# Shaping a helical minibinder against a Parabacteroides beta-propeller

A phenylalanine projects from a helix of the target, a six-bladed beta-propeller from Parabacteroides, and marks one end of a long binding site. A 73-residue minibinder surrounds it with side chains from two helices and extends the second helix across the neighbouring strands and loops.

Target sequence: MGKSTILLFVLSLFTACSGTKDVKEDAGTIILEAGFEGGGKNTPFILSEVFDSVTYLPIRSDDVLIGMIGDIRYHNHRYYILDSQQNMLYVMDETGHILNSISQKGPGPTEYITLQGFDVNPSNEEISLYDNSSKRIQVYSKEGTYLRSIQVDDIIRDFAVLDNGEYLFYTSDFMKGNRRGLWRADKEGRFKEQLVTIDDKFLYGGLYPKYFRRIDDATVGLMGTEDFDRIYHITANSMSVKYKIKTDRVIPEDLRSEPVLDFDKHKGLVYTKNDYVETESLMSLTVTDMKKNMLVFYDKNTGKHWLVTEDSEIVDDIDMYMKSQFCGNNSFIGVLYPGFILSFAVLQKQFPDITSDSNPVLVISHVK

Starting binder: MAEEIMELMNEFIEEMEKLMKNIYKKMAEELSESKDKKLIRLFLDIMQQMFKFMSQMKRMMELMEEILEAEEE

The predicted pose of the binder on its target:
Amino acid sequence: MGKSTILLFVLSLFTACSGTKDVKEDAGTIILEAGFEGGGKNTPFILSEVFDSVTYLPIRSDDVLIGMIGDIRYHNHRYYILDSQQNMLYVMDETGHILNSISQKGPGPTEYITLQGFDVNPSNEEISLYDNSSKRIQVYSKEGTYLRSIQVDDIIRDFAVLDNGEYLFYTSDFMKGNRRGLWRADKEGRFKEQLVTIDDKFLYGGLYPKYFRRIDDATVGLMGTEDFDRIYHITANSMSVKYKIKTDRVIPEDLRSEPVLDFDKHKGLVYTKNDYVETESLMSLTVTDMKKNMLVFYDKNTGKHWLVTEDSEIVDDIDMYMKSQFCGNNSFIGVLYPGFILSFAVLQKQFPDITSDSNPVLVISHVK
Amino acid sequence: MAEEIMELMNEFIEEMEKLMKNIYKKMAEELSESKDKKLIRLFLDIMQQMFKFMSQMKRMMELMEEILEAEEE
């Protein structure tokens, strides 16, 4: 009975510690004070201070109706969009037209069954698709031509491709043979180096769909589980702790070593949420005590940061209606589904051509 | 035994989806004429969190199935 169904489906808490090589903060690490007892900072937060403008980009296609957008990348004037409901990848131009799609579903060697995630290598625009059913990365050209398969024996929660063609993998599951934490592989998916190790005594929550964010062609950002207080920046040649989130009620070390079965022990503790977004110019995430949320924004150009609490105000002077889940091209990217648009008179007036048969609208908030 | 656990989990997920759709519908009806952009933004954030929760529940089902299959091997 090595496995337990008592492992709660929603919560998995852990700390990666002792016996592992951890990248430490240094003089270049940005410390973001995000304590609840201090209240808001630099509020009201006026969106035009960090965003230039908002573009609403309807996704247009006569032949494609998107189910659910799971992830987005931008490179060289193209959006790459994962449809996580239909297991397809679309390549779209900046006018909203779908140029190509990858839909090679099947059990064959050049096909895939399910898609958990993807990334685009910025140096050659190859598309890596992780087929979590066959536990392999299927690599396609941007035109949709199958190129090669990469077998990955470990259970992967997320991955990124570096511009040199090597891979980063994040493994948070407790399974036999897993490399828990962050590790690097060569172009063929073979293990090269363990960068961060998660202690085997934790059963947790690799339950989040994304851990990596593409910041620029060379740089990938990583925030692990929501109880990690740091964000790593990783390139082909370096790794650093870029941000340290300093809160006022952190999880005690002894509590991090226990299964999460008694939620009263976690009352009042502060966590980072899995909503980290970062571009060349701006970083954002949420800190929570499970009752209240505090939005953190950090302007990378000025070094200014905001703490936005429920007592604070966001002033939307750019018509940005939404919190973004994705990023690319120095922009925060959100999604308005037609069902949501049609639910509100204000949005129907703004988008009079949207019907229940329409594709989503991308909300592109251009960062200064 | 494993089959019964998986069946109960599937029923739980289906009921959660139904409840989430009903909550969404009721909130949208209450806010359909609102011009308060802050309130519309908050509702969108809540809906996005509900969709993330459902995605996590479905991924958890896949993980449970993998665990149960590993026990049989």

All structures and outcomes here are computed predictions, untested by experiment. Each step makes one or more swaps in the working design, the best binder so far, and is compared with it.

## The middle of the second helix

The first step, Q48N, leaves the ranking about the same and is not kept. The binder's Gln48 rests against the target's Gln325, whereas asparagine, one methylene shorter, only grazes Gln325 and Met322. Contacts formed elsewhere, including one between binder Phe51 and target Met68, may offset the loss.

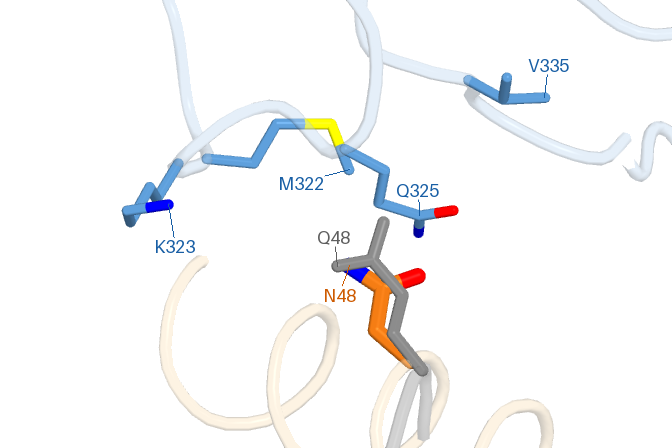
Q48N near target Met322, Lys323 and Gln325, with the old side chain in gray, the new one in orange and target residues in blue. Each close-up shows one of several predicted models, with close polar atoms joined by dashes; the discussion ignores those that don't recur across predictions.

S55Q with L63Y ranks higher and becomes the working design. Ser55 has no stable partner, but glutamine reaches the target's Met68 and Pro209. Leu63 only skims target Arg157 and Asp173, while tyrosine lies against Arg157, Phe174 and Leu207. Both larger side chains appear to fill vacant space, and an aromatic ring suits the flat end of an arginine, although the gain cannot be divided between the swaps.

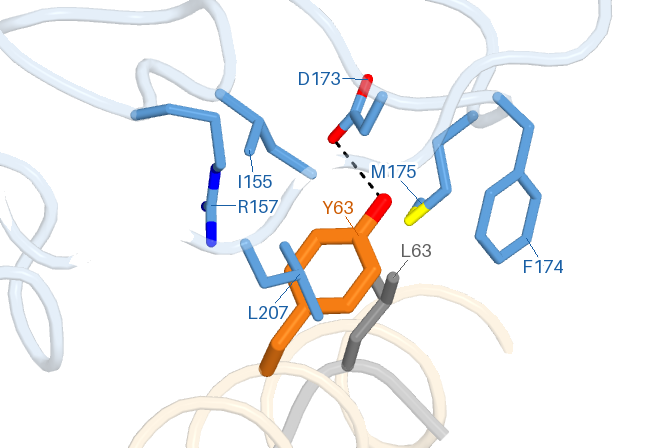
L63Y among target Arg157, Asp173, Phe174 and Leu207.

## The connecting loop and the polar contacts

Pairing L31Y with K35R brings no appreciable predicted change, and neither is retained. Both lie in the loop between the binder's helices. Tyrosine brushes the target's Phe344 as lightly as leucine does, and arginine loses the lysine's faint contact with target Val346. The added bulk finds no new surface.

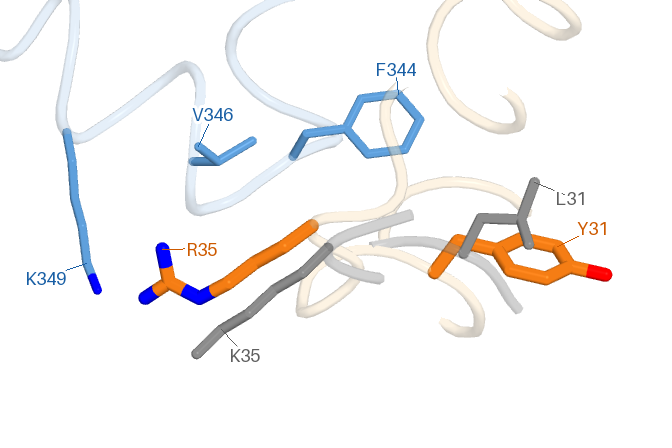
L31Y and K35R beside target Phe344, Val346 and Lys349.

Next come Q49E, R59K, M60E and E62D, which together give a predicted gain and are carried forward. Glu49 forms a salt bridge with the target's Lys273, where glutamine had no steady partner. Glu60 pairs with target Arg157, where methionine lay against Leu207.

Like the arginine it replaces, Lys59 touches target Gln116 and Pro209 and hydrogen-bonds to the Pro209 backbone, and it adds a bond to the Gln116 backbone. Asp62 remains peripheral, near target Gln116 and Asn132. Matching acids to the target's basic residues is a plausible source of the gain, but no swap is tested separately.

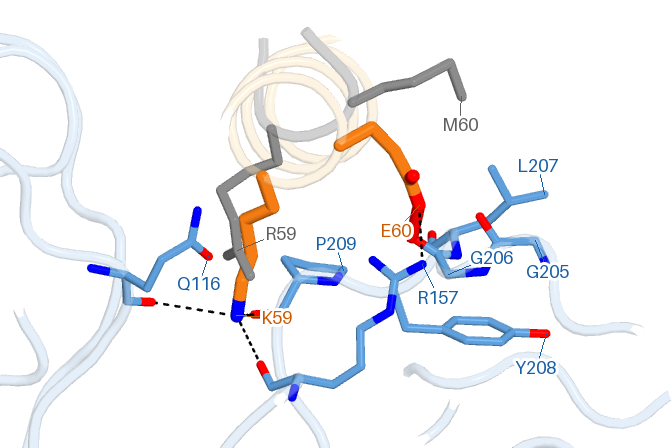
R59K and M60E with target Gln116, Arg157, Leu207 and Pro209.

With S34T and D45E, the binder again ranks higher, and both swaps stay. Ser34 in the loop is at the limit of contact with target Phe344 and Val346; threonine, with its extra methyl group, settles against Phe344. Position 45 only grazes target Lys323 with either acid. The contacts therefore point toward the threonine, without excluding a contribution from glutamate's greater preference for helices.

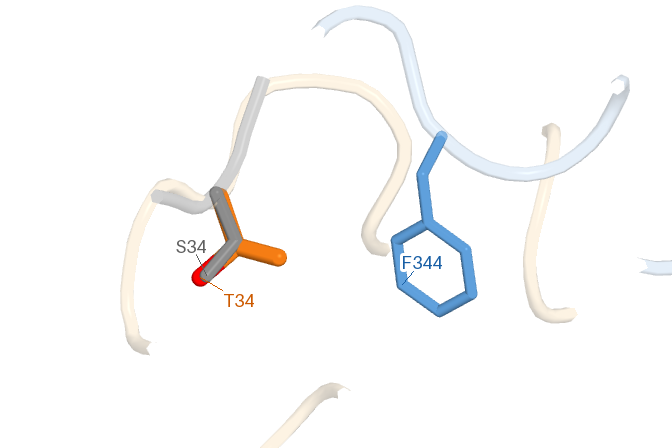
S34T next to target Phe344.

## The end of the second helix

Y63Q combined with E71Q makes a poorer predicted binder and is discarded. In the working design, Tyr63 now spreads over the target's Ile155, Arg157 and Asp173 and hydrogen-bonds to the Asp173 backbone. Glutamine retains only Ile155. Position 71 gives up just a marginal contact with target Met175, so removal of the ring is the likelier cause.

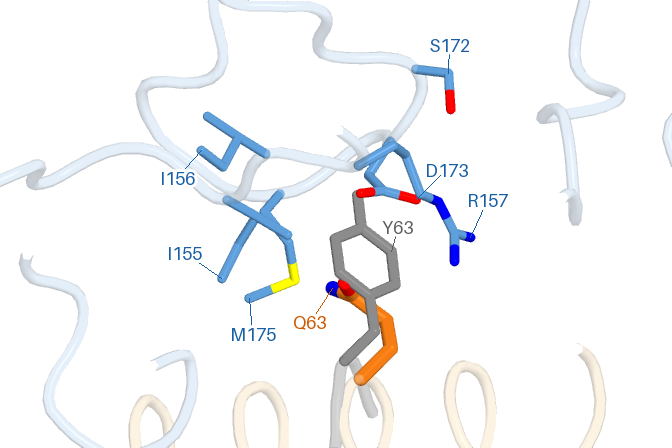
Y63Q near target Ile155, Arg157 and Asp173.

The single swap E66A yields a predicted gain and joins the working design. Glu66 lies against the target's Asn132, Lys135 and Ile155, with no salt bridge to the lysine. Alanine keeps the Asn132 and Ile155 contacts, while binder Asp62 now meets target Thr114 and bonds through its backbone to Asn132. A small, helix-favouring residue may let this segment sit more snugly and avoid holding a charge against isoleucine.

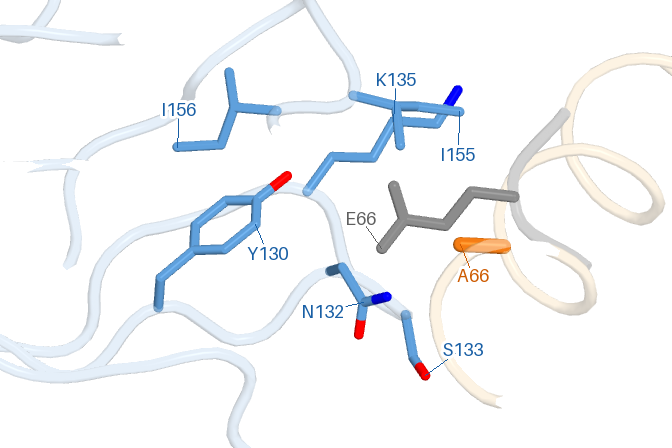
E66A beside target Asn132, Lys135 and Ile155.

## The hydrophobic patch and the flanking positions

Introducing L44N and A70D produces a predicted loss, so the working design stands. The binder's Leu44 nestles among target Met322, Leu336 and Phe340, the phenylalanine that marks the site. Asparagine loses Leu336 and places a polar amide in nonpolar surroundings. Asp70 forms a salt bridge with target Lys135, which alanine scarcely reaches, but this does not rescue the pair.

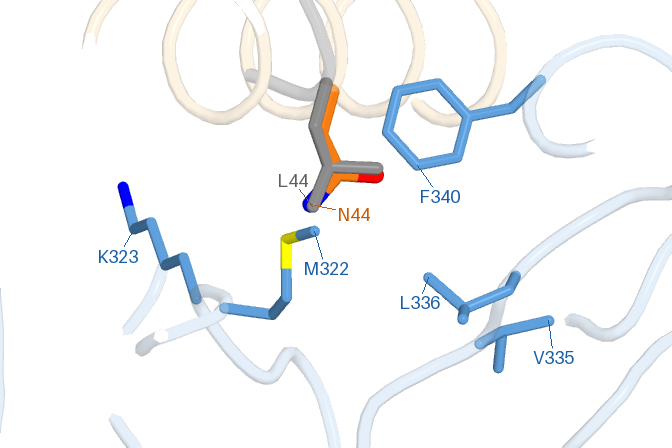
L44N among target Met322, Leu336 and Phe340.

L44N, this time with F53R, ranks lower and is dropped. Asn44 hydrogen-bonds to the backbone of target Tyr321 and still touches Phe340, but leaves both Met322 and Leu336. Position 53 has no lasting target contact with either side chain, though an effect on the binder's own fold is possible. Two losses sharing L44N suggest that this patch needs a hydrophobic partner.

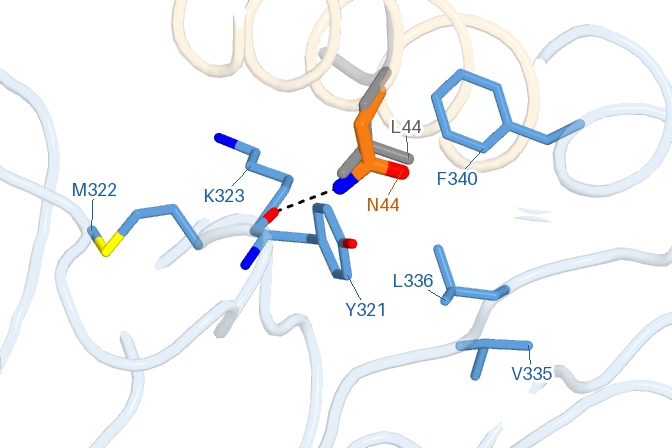
L44N with target Tyr321, Met322, Leu336 and Phe340.

Q56D together with A70D ranks about level and is not adopted. Gln56 runs along the target's Leu207, Tyr208 and Pro209 and bonds to the Leu207 backbone, whereas the shorter aspartate keeps only Pro209. Asp70 makes salt bridges with target Lys135 and Lys176. Either the effects cancel or both are small.

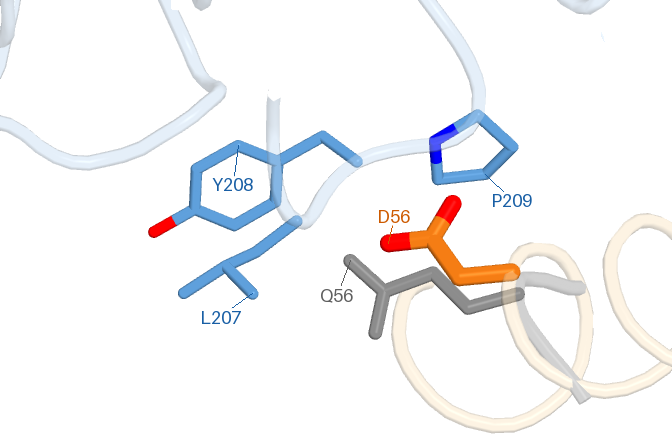
Q56D against target Leu207, Tyr208 and Pro209.

On its own, A70D makes no clear difference to the ranking, and Ala70 stays. Salt bridges to target Lys135 and Lys176 form again, while the backbone bond from binder Asp62 to target Asn132 disappears. Charge pairs at the edge of an interface often add little, because water already satisfies both partners. This result suggests that Q56D also has little effect, and it further implicates L44N in the earlier loss with A70D.

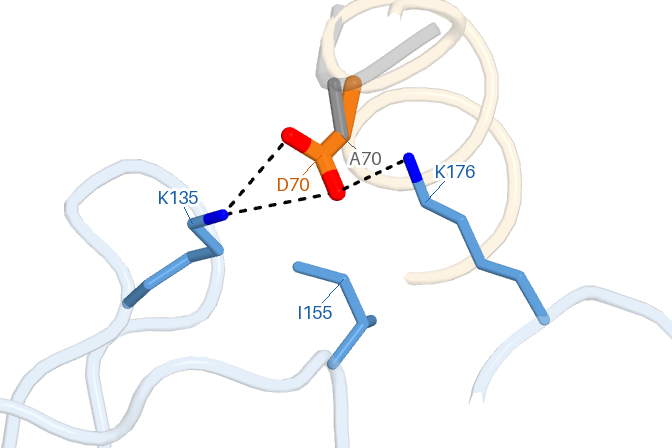
A70D near target Lys135, Ile155 and Lys176.

The combination of E45R and K58L is a poorer predicted binder and is set aside. Glu45 only skims target Lys323, while arginine forms salt bridges with target Glu310 and Asp311. Lys58 hardly reaches target Gln85, while leucine contacts target Met68.

These additions come with losses: binder Lys37 leaves target Asp316, binder Arg41 leaves target Ile314, and binder Gln48 loses its hydrogen bond to target Gln325. The new contacts may disturb the existing fit, but the cause is unresolved and cannot be assigned to either swap.

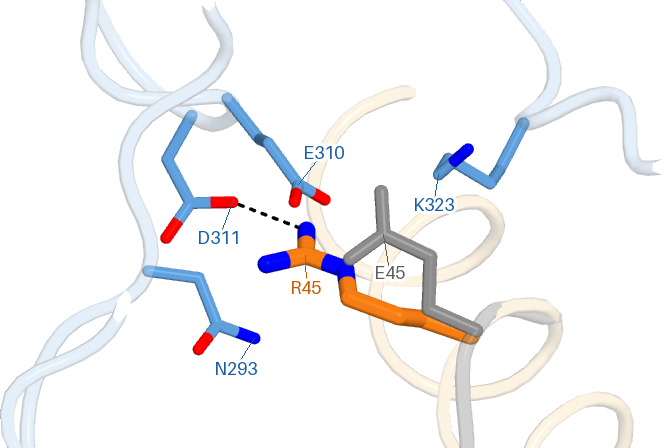
E45R with target Glu310, Asp311 and Lys323.

K52S leaves the prediction essentially unchanged, and the lysine is retained. Lys52 leans on the target's Pro209 and hydrogen-bonds to the backbone of its Asn274, while serine only approaches Pro209. Those lysine contacts appear to contribute little overall.

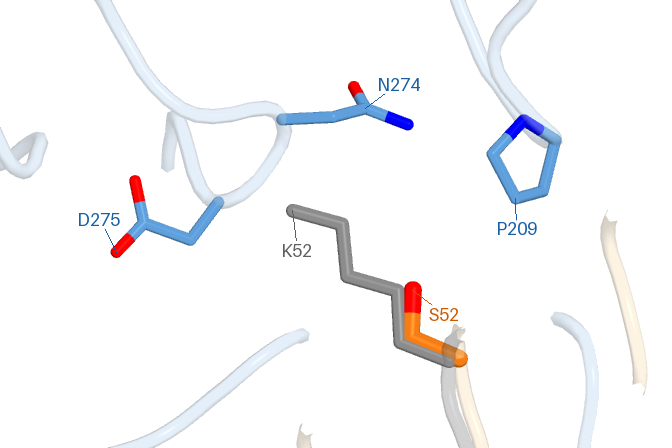
K52S near target Pro209, Asn274 and Asp275.

## What the site asks of a binder

The best design overall is the one reached with E66A, which also carries S34T, D45E, Q49E, S55Q, R59K, M60E, E62D and L63Y. It ranks far higher than the starting binder, and its interface is predicted with confidence.

Final binder: MAEEIMELMNEFIEEMEKLMKNIYKKMAEELSETKDKKLIRLFLEIMQEMFKFMQQMKKEMDYMEAILEAEEE

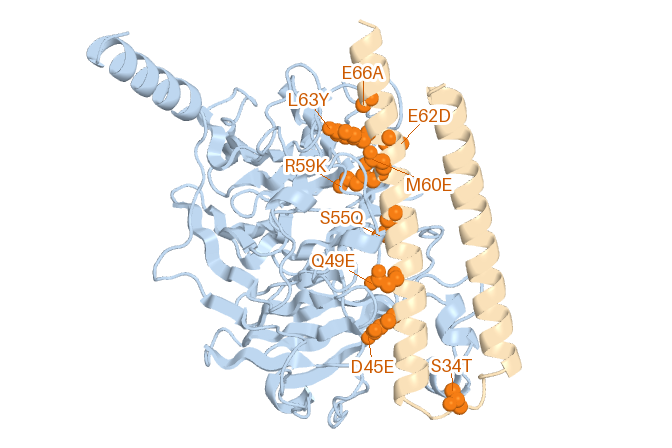
The final complex, with the target in pale blue, the binder in pale orange and side chains that differ from the start as orange spheres.

The predictions favour hydrophobic cover around the target's Phe340 and Phe344. Binder Leu44 has the best support, while Tyr24, Met27 and Ile40 contribute contacts but are never varied. Threonine at binder position 34 adds to this cover as part of a favourable pair.

Along the second helix, the favoured binder has Gln55 reaching target Met68, Lys59 bonding to the target backbone, and acids at 49 and 60 facing target Lys273 and Arg157, all introduced in groups of swaps. Toward the helix's end, the predictions favour tyrosine at 63 over target Ile155 and Arg157, and alanine at 66, the only gain traced to a single swap.

They argue against asparagine at binder position 44, glutamine at 63, glutamate at 66, and the pairing of Arg45 with Leu58. Binder positions 31, 35, 48, 52, 56 and 70 appear to tolerate the swaps tried without benefiting. Extra salt bridges at the margins bring no predicted gain in these steps, so the priority is a close fit at the phenylalanine patch and around the target's Ile155.